Interviewer: The target is an SRP19/SEC65 family signal recognition particle subunit from Methanobrevibacter sp.: MITIWPQYLNKNLTLKEGRKIAKEDAVKDPTLSDVERAVKRLGLKHSVQKEVSYPGKWYEKSGRILVEWEGTKLELIREVSSEIKQMRN

The starting binder is a nanobody: QVQLQESGGGLVQAGGSLRLSCAASGSDFFILYMGWYRQAPGKQREFVAISLGSMIQYAGSVKGRFTISRDNAKNTVYLQMNSLEPEDTAVYYCNVRRFSRDYWGQGTQVTVSA

Structure prediction before any mutation:
Amino acid sequence: MITIWPQYLNKNLTLKEGRKIAKEDAVKDPTLSDVERAVKRLGLKHSVQKEVSYPGKWYEKSGRILVEWEGTKLELIREVSSEIKQMRN
Amino acid sequence: QVQLQESGGGLVQAGGSLRLSCAASGSDFFILYMGWYRQAPGKQREFVAISLGSMIQYAGSVKGRFTISRDNAKNTVYLQMNSLEPEDTAVYYCNVRRFSRDYWGQGTQVTVSA
């Protein structure tokens, strides 16, 4: 299972703040719901953890998604981000 | 960048079988979305089968006769075509989707004679 935090694909965060992909590949202020829906649309088995905070942001309970994935973590983040872009289009 | 190499087409009599293969190559090793489409002369390209994560879907016209499978270690998708009919005659195209971009092979001709 691979952990996906909404912060990983957030265009408005710096790399130090948790973004893991280039800004041009990222999306503005993705929610946990956005990530979950994207993972569902990609046909991926997953589970949702709503009551957890991103490391270093203990006062923000953004939640995270645990995803079954055979590729690299970076590839998954990019696939999820690309899917959210299509959802918002 | 994804490059696709299709193979396995040919001429077969009605009731026969063929197995198509499509190998994906490029800078990446894992592709989530792999599928098959076909185009008969004078018609639009139509969906045949898709493998997306754990999901497999078929066009109604081929369900029960065609089987899609994949080998993720080789980034290769297969289409086993059984009980072929003349109406299955078409150019068959491999399709992959990566980061919301579609990539297509050059196509392989399948001809089913009566």
């Amino acid at each position: 299972m691979i952990t996906i935090w909404p912060q990983y694909l957030n265009k408005n965060l710096t790399l130090k703040e948790g973004r893991k992909i280039a800004k041009e590949d990222a999306v503005k202020d993705p929610t946990l719901s956005d990530v979950e829906r994207a993972v569902k649309r990609l046909g991926l088995k997953h589970s949702v953890q709503k009551e957890v905070s991103y490391p270093g942001k203990w006062y923000e309970k953004s939640g995270r998604i645990l995803v079954e994935w055979e590729g690299t973590k970076l590839e998954l983040i990019r696939e999820v981000s690309s899917e959210i872009k299509q959802m918002r289009n | 960048q994804v490059q696709l190499q299709e193979s396995g087409g040919g001429l077969v009599q009605a009731g026969g079988s063929l197995r198509l293969s499509c190998a994906a190559s490029g800078s990446d090793f894992f592709i989530l979305y792999m599928g098959w489409y076909r185009q008969a002369p004078g018609k639009q390209r139509e969906f045949v089968a898709i493998s997306l994560g754990s999901m497999i879907q078929y066009a109604g016209s081929v369900k029960g006769r065609f089987t899609i499978s994949r080998d993720n270690a080789k980034n290769t998708v297969y289409l086993q075509m059984n009980s072929l009919e003349p109406e299955d005659t078409a150019v068959y195209y491999c399709n992959v989707r990566r980061f919301s971009r579609d990539y297509w092979g050059q196509g392989t001709q399948v001809t089913v004679s009566a």

Where do they meet?

Designer: Along the target's helices and neighbouring loops. Numbering each chain sequentially, the binder's CDR1 lays Phe30 against target Trp69, Glu70 and Gly71, and Leu32 against target Leu42, Leu44 and Trp69. CDR2 also meets target Leu42, while CDR3 follows the target helix from Glu75 to Gln86. All structures and outcomes here are computed, not measured, with each effect judged by a structure prediction model's score for the interface.

Interviewer: What does changing the binder's serine 54 to histidine do?

Designer: It is expected to help, and this variant becomes the parent, the design that further substitutions build on. In CDR2, Ser54 only grazes target Gly43. His54 forms a backbone-to-backbone hydrogen bond with it and rests against target Lys45, while binder Met55 also gains contact with Gly43. The larger side chain may seat CDR2 more snugly.

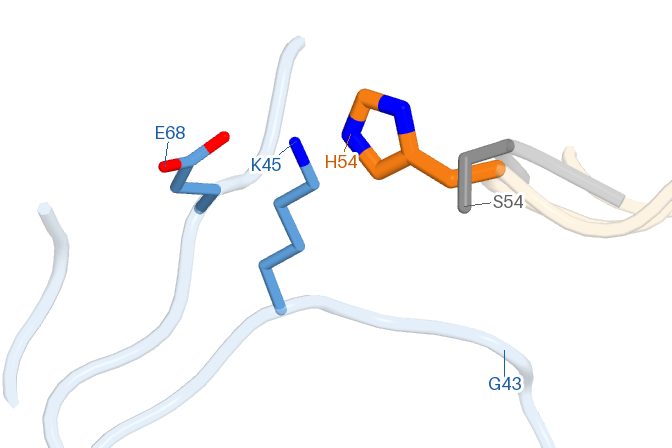
Serine 54 to histidine, with the old side chain gray, the new one orange, and target Gly43, Lys45 and Glu68 blue. In every panel, a dashed line is a polar contact in that particular model; some don't hold up in repeat predictions, and the text doesn't count them.

Interviewer: And phenylalanine 30 to leucine with leucine 52 to methionine?

Designer: That variant is far inferior by the score. The parent's Phe30 covers target Trp69 through Gly71, and its Leu52 touches target Leu42. The model cannot place the variant reliably, so neither substitution can be singled out.

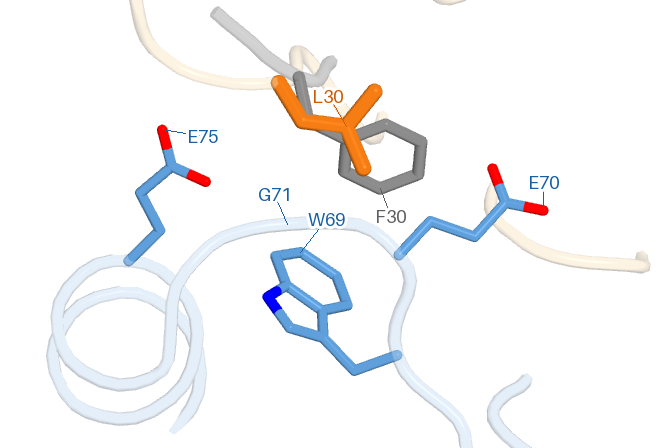
Phenylalanine 30 to leucine, near target Trp69, Glu70 and Gly71.

Interviewer: What about leucine 32 to methionine with arginine 98 to lysine?

Designer: Together they are predicted to be strongly deleterious. Binder Leu32 sits on a hydrophobic patch, and Arg98 in CDR3 forms a salt bridge with target Glu75. The replacements preserve hydrophobicity and charge, yet the binding position becomes uncertain, suggesting that shape matters too.

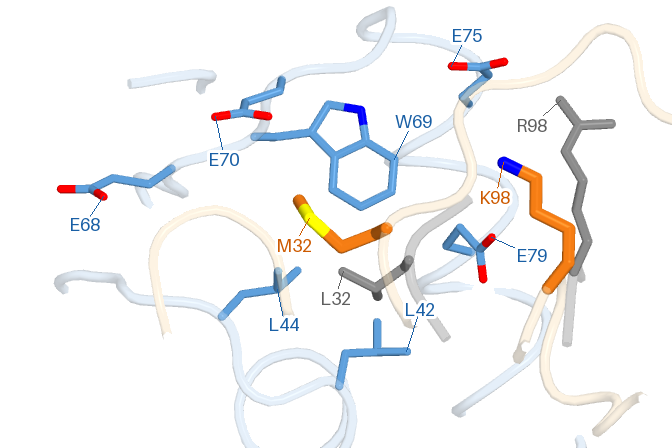
Leucine 32 to methionine and arginine 98 to lysine, with target Leu42, Leu44, Trp69 and Glu75.

Interviewer: How does phenylalanine 29 to serine fare?

Designer: It is expected to hurt. In CDR1, Ser29 gains a hydrogen bond to target Glu75, which Phe29 only brushes. However, binder His54 loses its backbone bond to target Gly43, and binder Phe99 loses contact with Glu75. The ring may help position the binding loops.

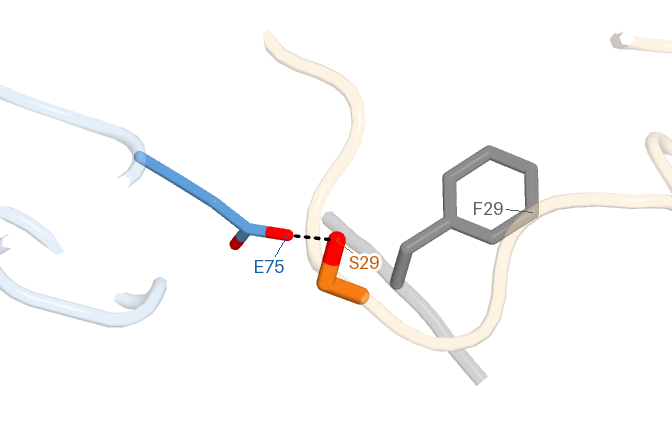
Phenylalanine 29 to serine, beside target Glu75.

Interviewer: And leucine 32 to phenylalanine with arginine 98 to tyrosine?

Designer: This variant is much less likely to bind, by the model, and has no dependable placement. A ring at 32 might crowd the patch around target Trp69, and tyrosine cannot keep the salt bridge to target Glu75. Either could contribute.

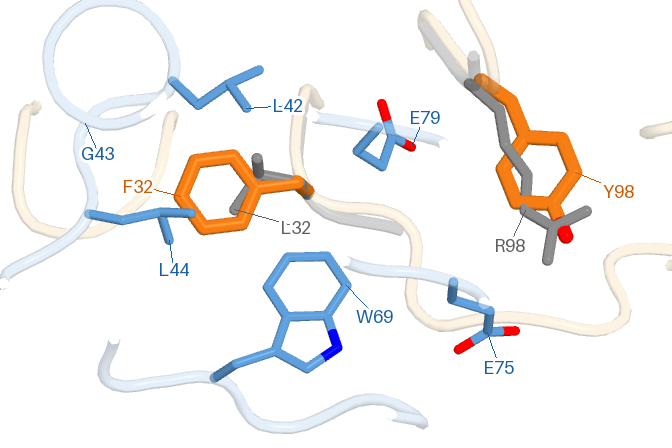
Leucine 32 to phenylalanine and arginine 98 to tyrosine, overlaid on the parent's pose near target Leu42, Trp69 and Glu75.

Interviewer: What about leucine 52 to tyrosine with phenylalanine 99 to glycine?

Designer: They are expected to hurt greatly. The parent's Phe99 lies against target Glu75, Arg78 and Glu79. Glycine removes that side chain and may loosen CDR3, while tyrosine adds bulk beside target Leu42. No trustworthy complex emerges to distinguish these effects.

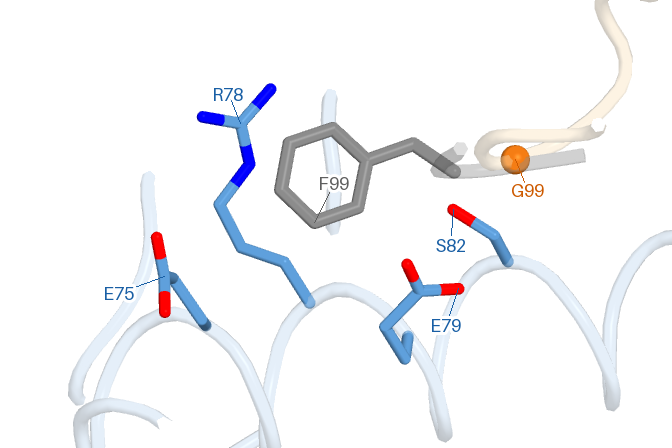
Phenylalanine 99 to glycine, overlaid on the parent's pose by target Glu75, Arg78 and Glu79.

Interviewer: And arginine 98 to glutamine alone?

Designer: It is predicted to be strongly deleterious. Glutamine is polar but uncharged, so it cannot form the salt bridge with target Glu75, and the model no longer settles on an arrangement. Arginine appears to anchor this parent.

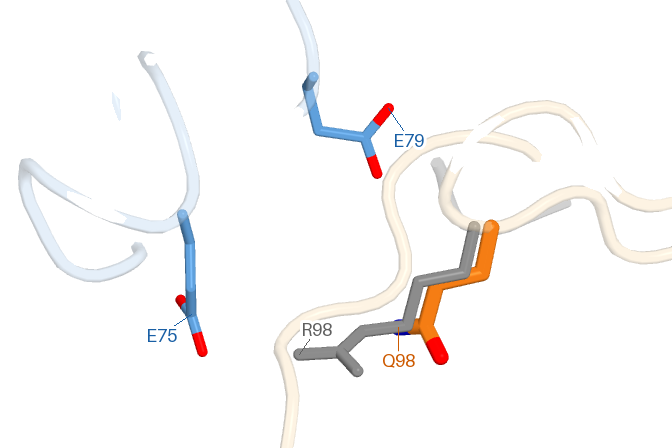
Arginine 98 to glutamine, near target Glu75 and Glu79.

Interviewer: How about leucine 52 to threonine with arginine 98 to asparagine?

Designer: The pair is far inferior by the score. It shortens the side chain touching target Leu42 and removes the charge facing target Glu75. The new contacts are uncertain, though losing arginine could be explanation enough.

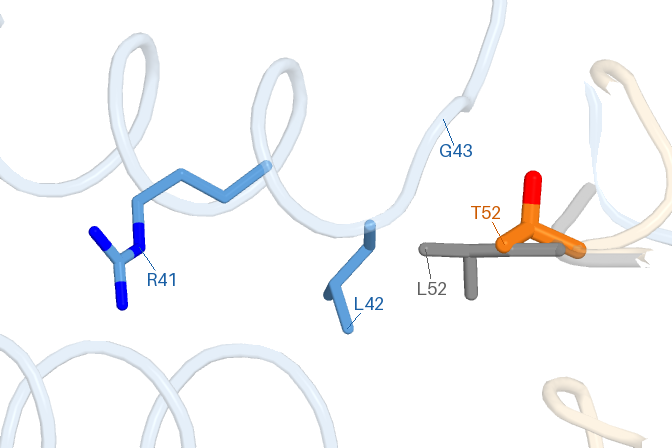
Leucine 52 to threonine, overlaid on the parent's pose by target Arg41, Leu42 and Gly43.

Interviewer: What happens with histidine 54 to serine and serine 100 to glycine?

Designer: The combination is predicted to be neutral, so the parent stays. Ser54 loses contact with target Lys45, but keeps the backbone bond to target Gly43 and adds further hydrogen bonding there. Gly100 gives up a hydrogen bond to target Ser82 and packing against target Gln86, while the backbone of binder Phe99 picks up Ser82. Gains and losses may cancel.

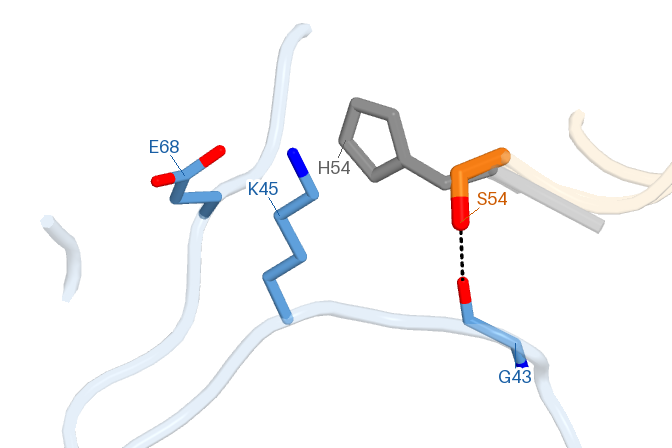
Histidine 54 to serine, with target Gly43, Lys45 and Glu68.

Interviewer: And leucine 52 to serine with phenylalanine 99 to tyrosine?

Designer: That variant is superior by the score and becomes the parent. Ser52 trades packing against target Leu42 for a hydrogen bond to its backbone. Tyr99 keeps the contacts with target Arg78 and Glu79, though not Glu75. Binder Ser100 gains packing against target Ser82, while binder Met55 loses its packing against target Gly43. A small hydroxyl side chain may suit the exposed backbone, but the credit belongs to the pair.

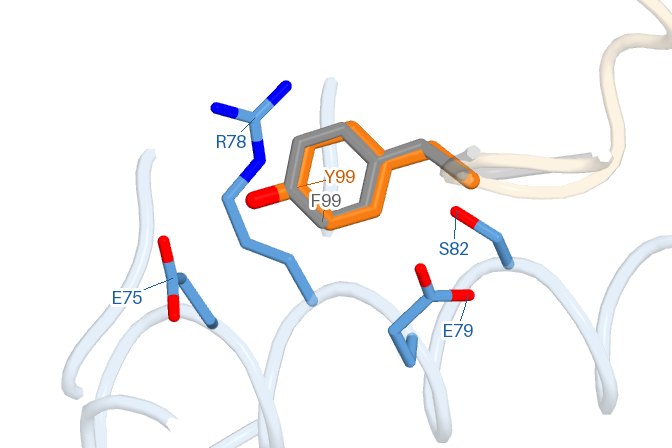
Phenylalanine 99 to tyrosine, with target Glu75, Arg78, Glu79 and Ser82.

Interviewer: What about phenylalanine 29 to leucine with tyrosine 99 to glycine?

Designer: By the model, it is much less likely to bind. Phe29 has little direct contact to lose, but glycine removes the ring lying on target Arg78 and Glu79. That is a plausible cause, though it is not isolated and the variant's placement is unresolved.

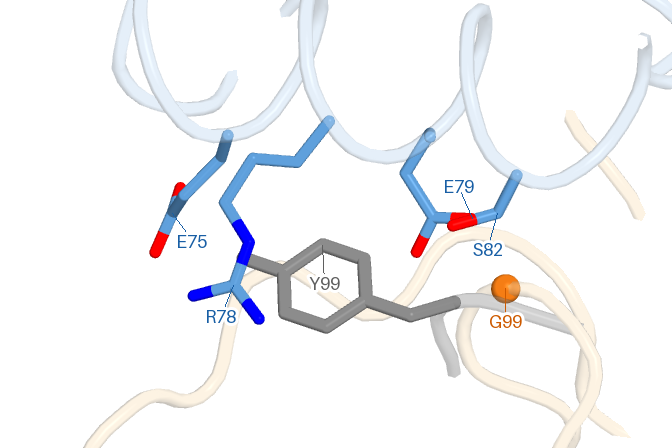
Tyrosine 99 to glycine, overlaid on the parent's pose near target Arg78 and Glu79.

Interviewer: And serine 52 to asparagine with arginine 98 to asparagine?

Designer: They are expected to hurt badly. The substitutions alter both the hydrogen-bond partner of target Leu42 and the salt-bridge partner of target Glu75, and no convincing arrangement replaces the parent's.

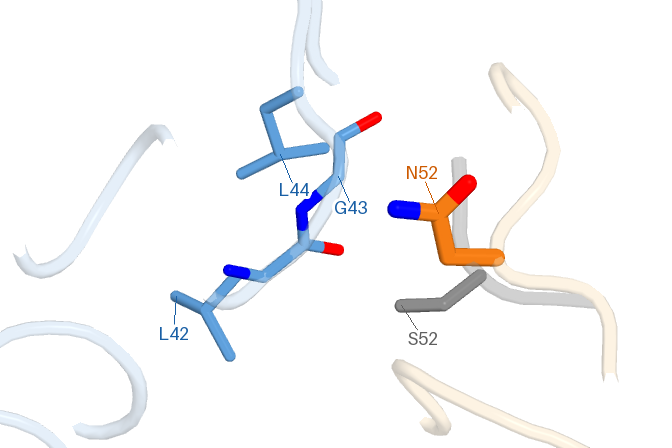
Serine 52 to asparagine, overlaid on the parent's pose by target Leu42, Gly43 and Leu44.

Interviewer: How about phenylalanine 29 to glutamine with serine 52 to leucine?

Designer: That is far inferior by the score, with no reliable contacts to inspect. Leucine lacks the hydroxyl for bonding to target Leu42, but earlier parents accommodate it, so losing binder Phe29 may also matter.

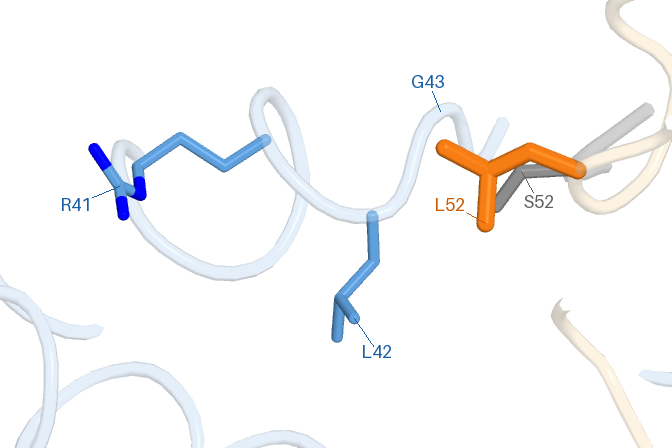
Serine 52 to leucine, near target Arg41, Leu42 and Gly43.

Interviewer: And serine 52 to threonine alone?

Designer: It is predicted to be strongly deleterious. Despite keeping a hydroxyl, Thr52 loses the bond to target Leu42 and makes no consistent contact. Binder His54 also loses its backbone bond to target Gly43. Threonine's branching close to the backbone may disturb how CDR2 sits.

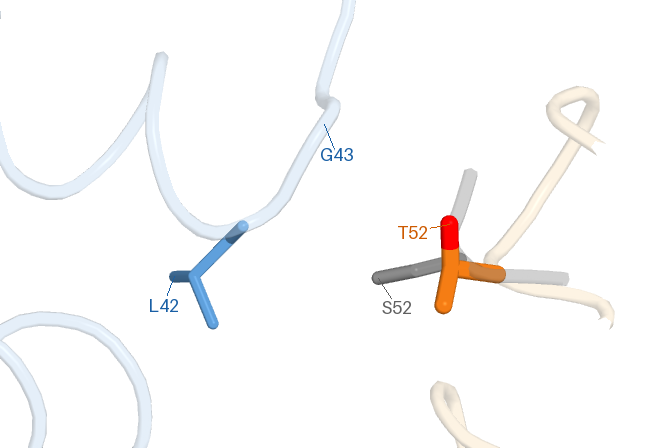
Serine 52 to threonine, beside target Leu42 and Gly43.

Interviewer: What about phenylalanine 30 to tyrosine with leucine 32 to valine?

Designer: The pair is predicted to be beneficial and gives the new parent. Tyr30 still covers target Trp69 through Gly71. Val32 keeps target Trp69 but releases Leu42 and Leu44. Meanwhile, binder His54 reaches target Glu68, and binder Met55 returns to target Gly43. A smaller residue at 32 may let CDR2 settle closer, although tyrosine's share is unknown.

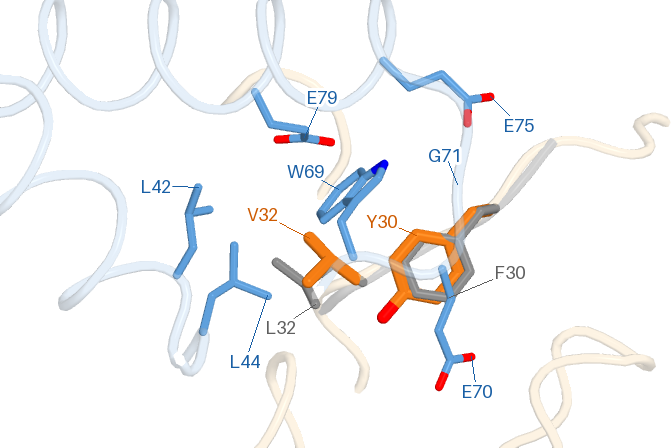
Phenylalanine 30 to tyrosine and leucine 32 to valine, with target Leu42, Leu44, Trp69, Glu70 and Gly71.

Interviewer: And tyrosine 30 to arginine with valine 32 to tryptophan?

Designer: That variant is much less likely to bind, by the model, which finds no clear placement. Both parent residues lean on target Trp69. Swapping a flat ring for a flexible charged chain, and a compact residue for a bulky one, probably spoils that fit.

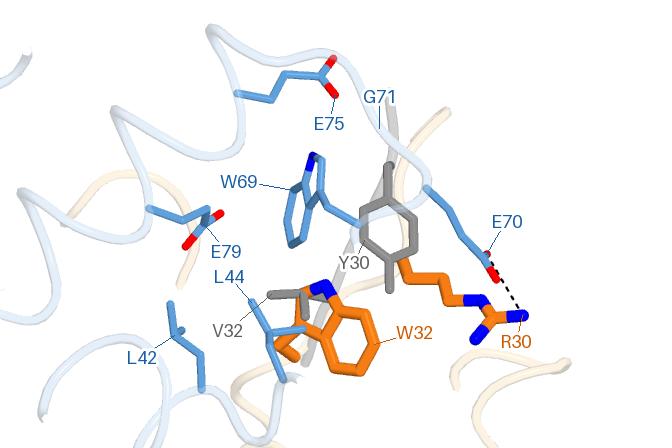
Tyrosine 30 to arginine and valine 32 to tryptophan, around target Leu42, Leu44, Trp69 and Glu70.

Interviewer: What does histidine 54 to asparagine do?

Designer: It is predicted to be neutral, and histidine stays. Asn54 keeps the hydrogen bonds to the backbones of target Gly43 and Lys45, but not the packing against Leu44 and Glu68. Binder Ser100 gains a bond to the backbone of target Glu83. The ring seems dispensable here.

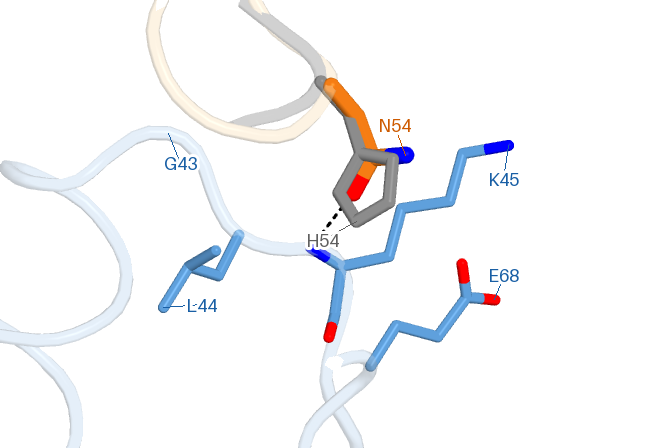
Histidine 54 to asparagine, with target Gly43, Leu44, Lys45 and Glu68.

Interviewer: And arginine 98 to glutamine in this parent?

Designer: It is expected to hurt. The salt bridge to target Glu75 disappears, and Gln98 only skims target Glu79. The penalty is milder than before, perhaps because the rest of the interface now holds the binder in place better.

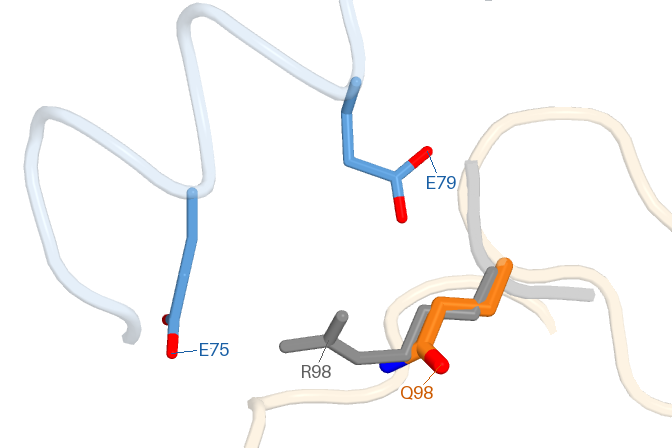
Arginine 98 to glutamine, beside target Glu75 and Glu79.

Interviewer: Which design comes out best overall?

Designer: The one combining phenylalanine 30 to tyrosine, leucine 32 to valine, leucine 52 to serine, serine 54 to histidine and phenylalanine 99 to tyrosine. It is far superior to the start by the score, and its interface is confidently predicted: QVQLQESGGGLVQAGGSLRLSCAASGSDFYIVYMGWYRQAPGKQREFVAISSGHMIQYAGSVKGRFTISRDNAKNTVYLQMNSLEPEDTAVYYCNVRRYSRDYWGQGTQVTVSA

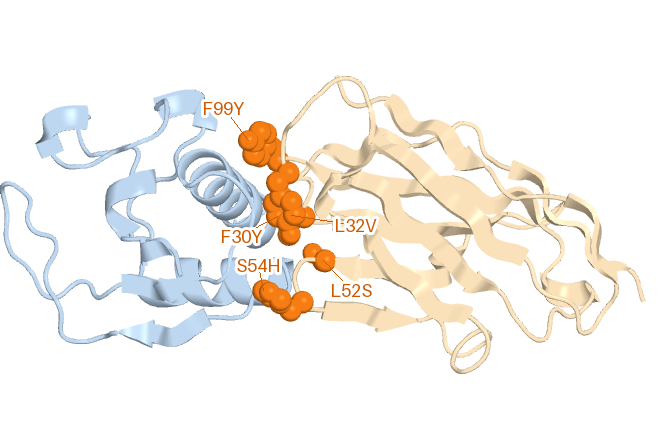
The final complex, with the target pale blue, the binder pale orange, and side chains that differ from the start as orange spheres.

Interviewer: What does this target want from a binder?

Designer: In CDR3, the predictions favor arginine at 98 facing target Glu75, and an aromatic ring at 99 over target Arg78 and Glu79. In CDR1, they favor an aromatic at 30 and a compact hydrophobic residue at 32 against target Trp69, with Phe29 retained despite its scant contact. In CDR2, they favor hydrogen bonds to the target backbone from Leu42 to Lys45, with serine at 52 and histidine or asparagine at 54.

They disfavor glutamine at 98, threonine at 52 and serine at 29. Glycine at 99 and large rings at 32 also look worth avoiding, though that evidence comes only from paired substitutions.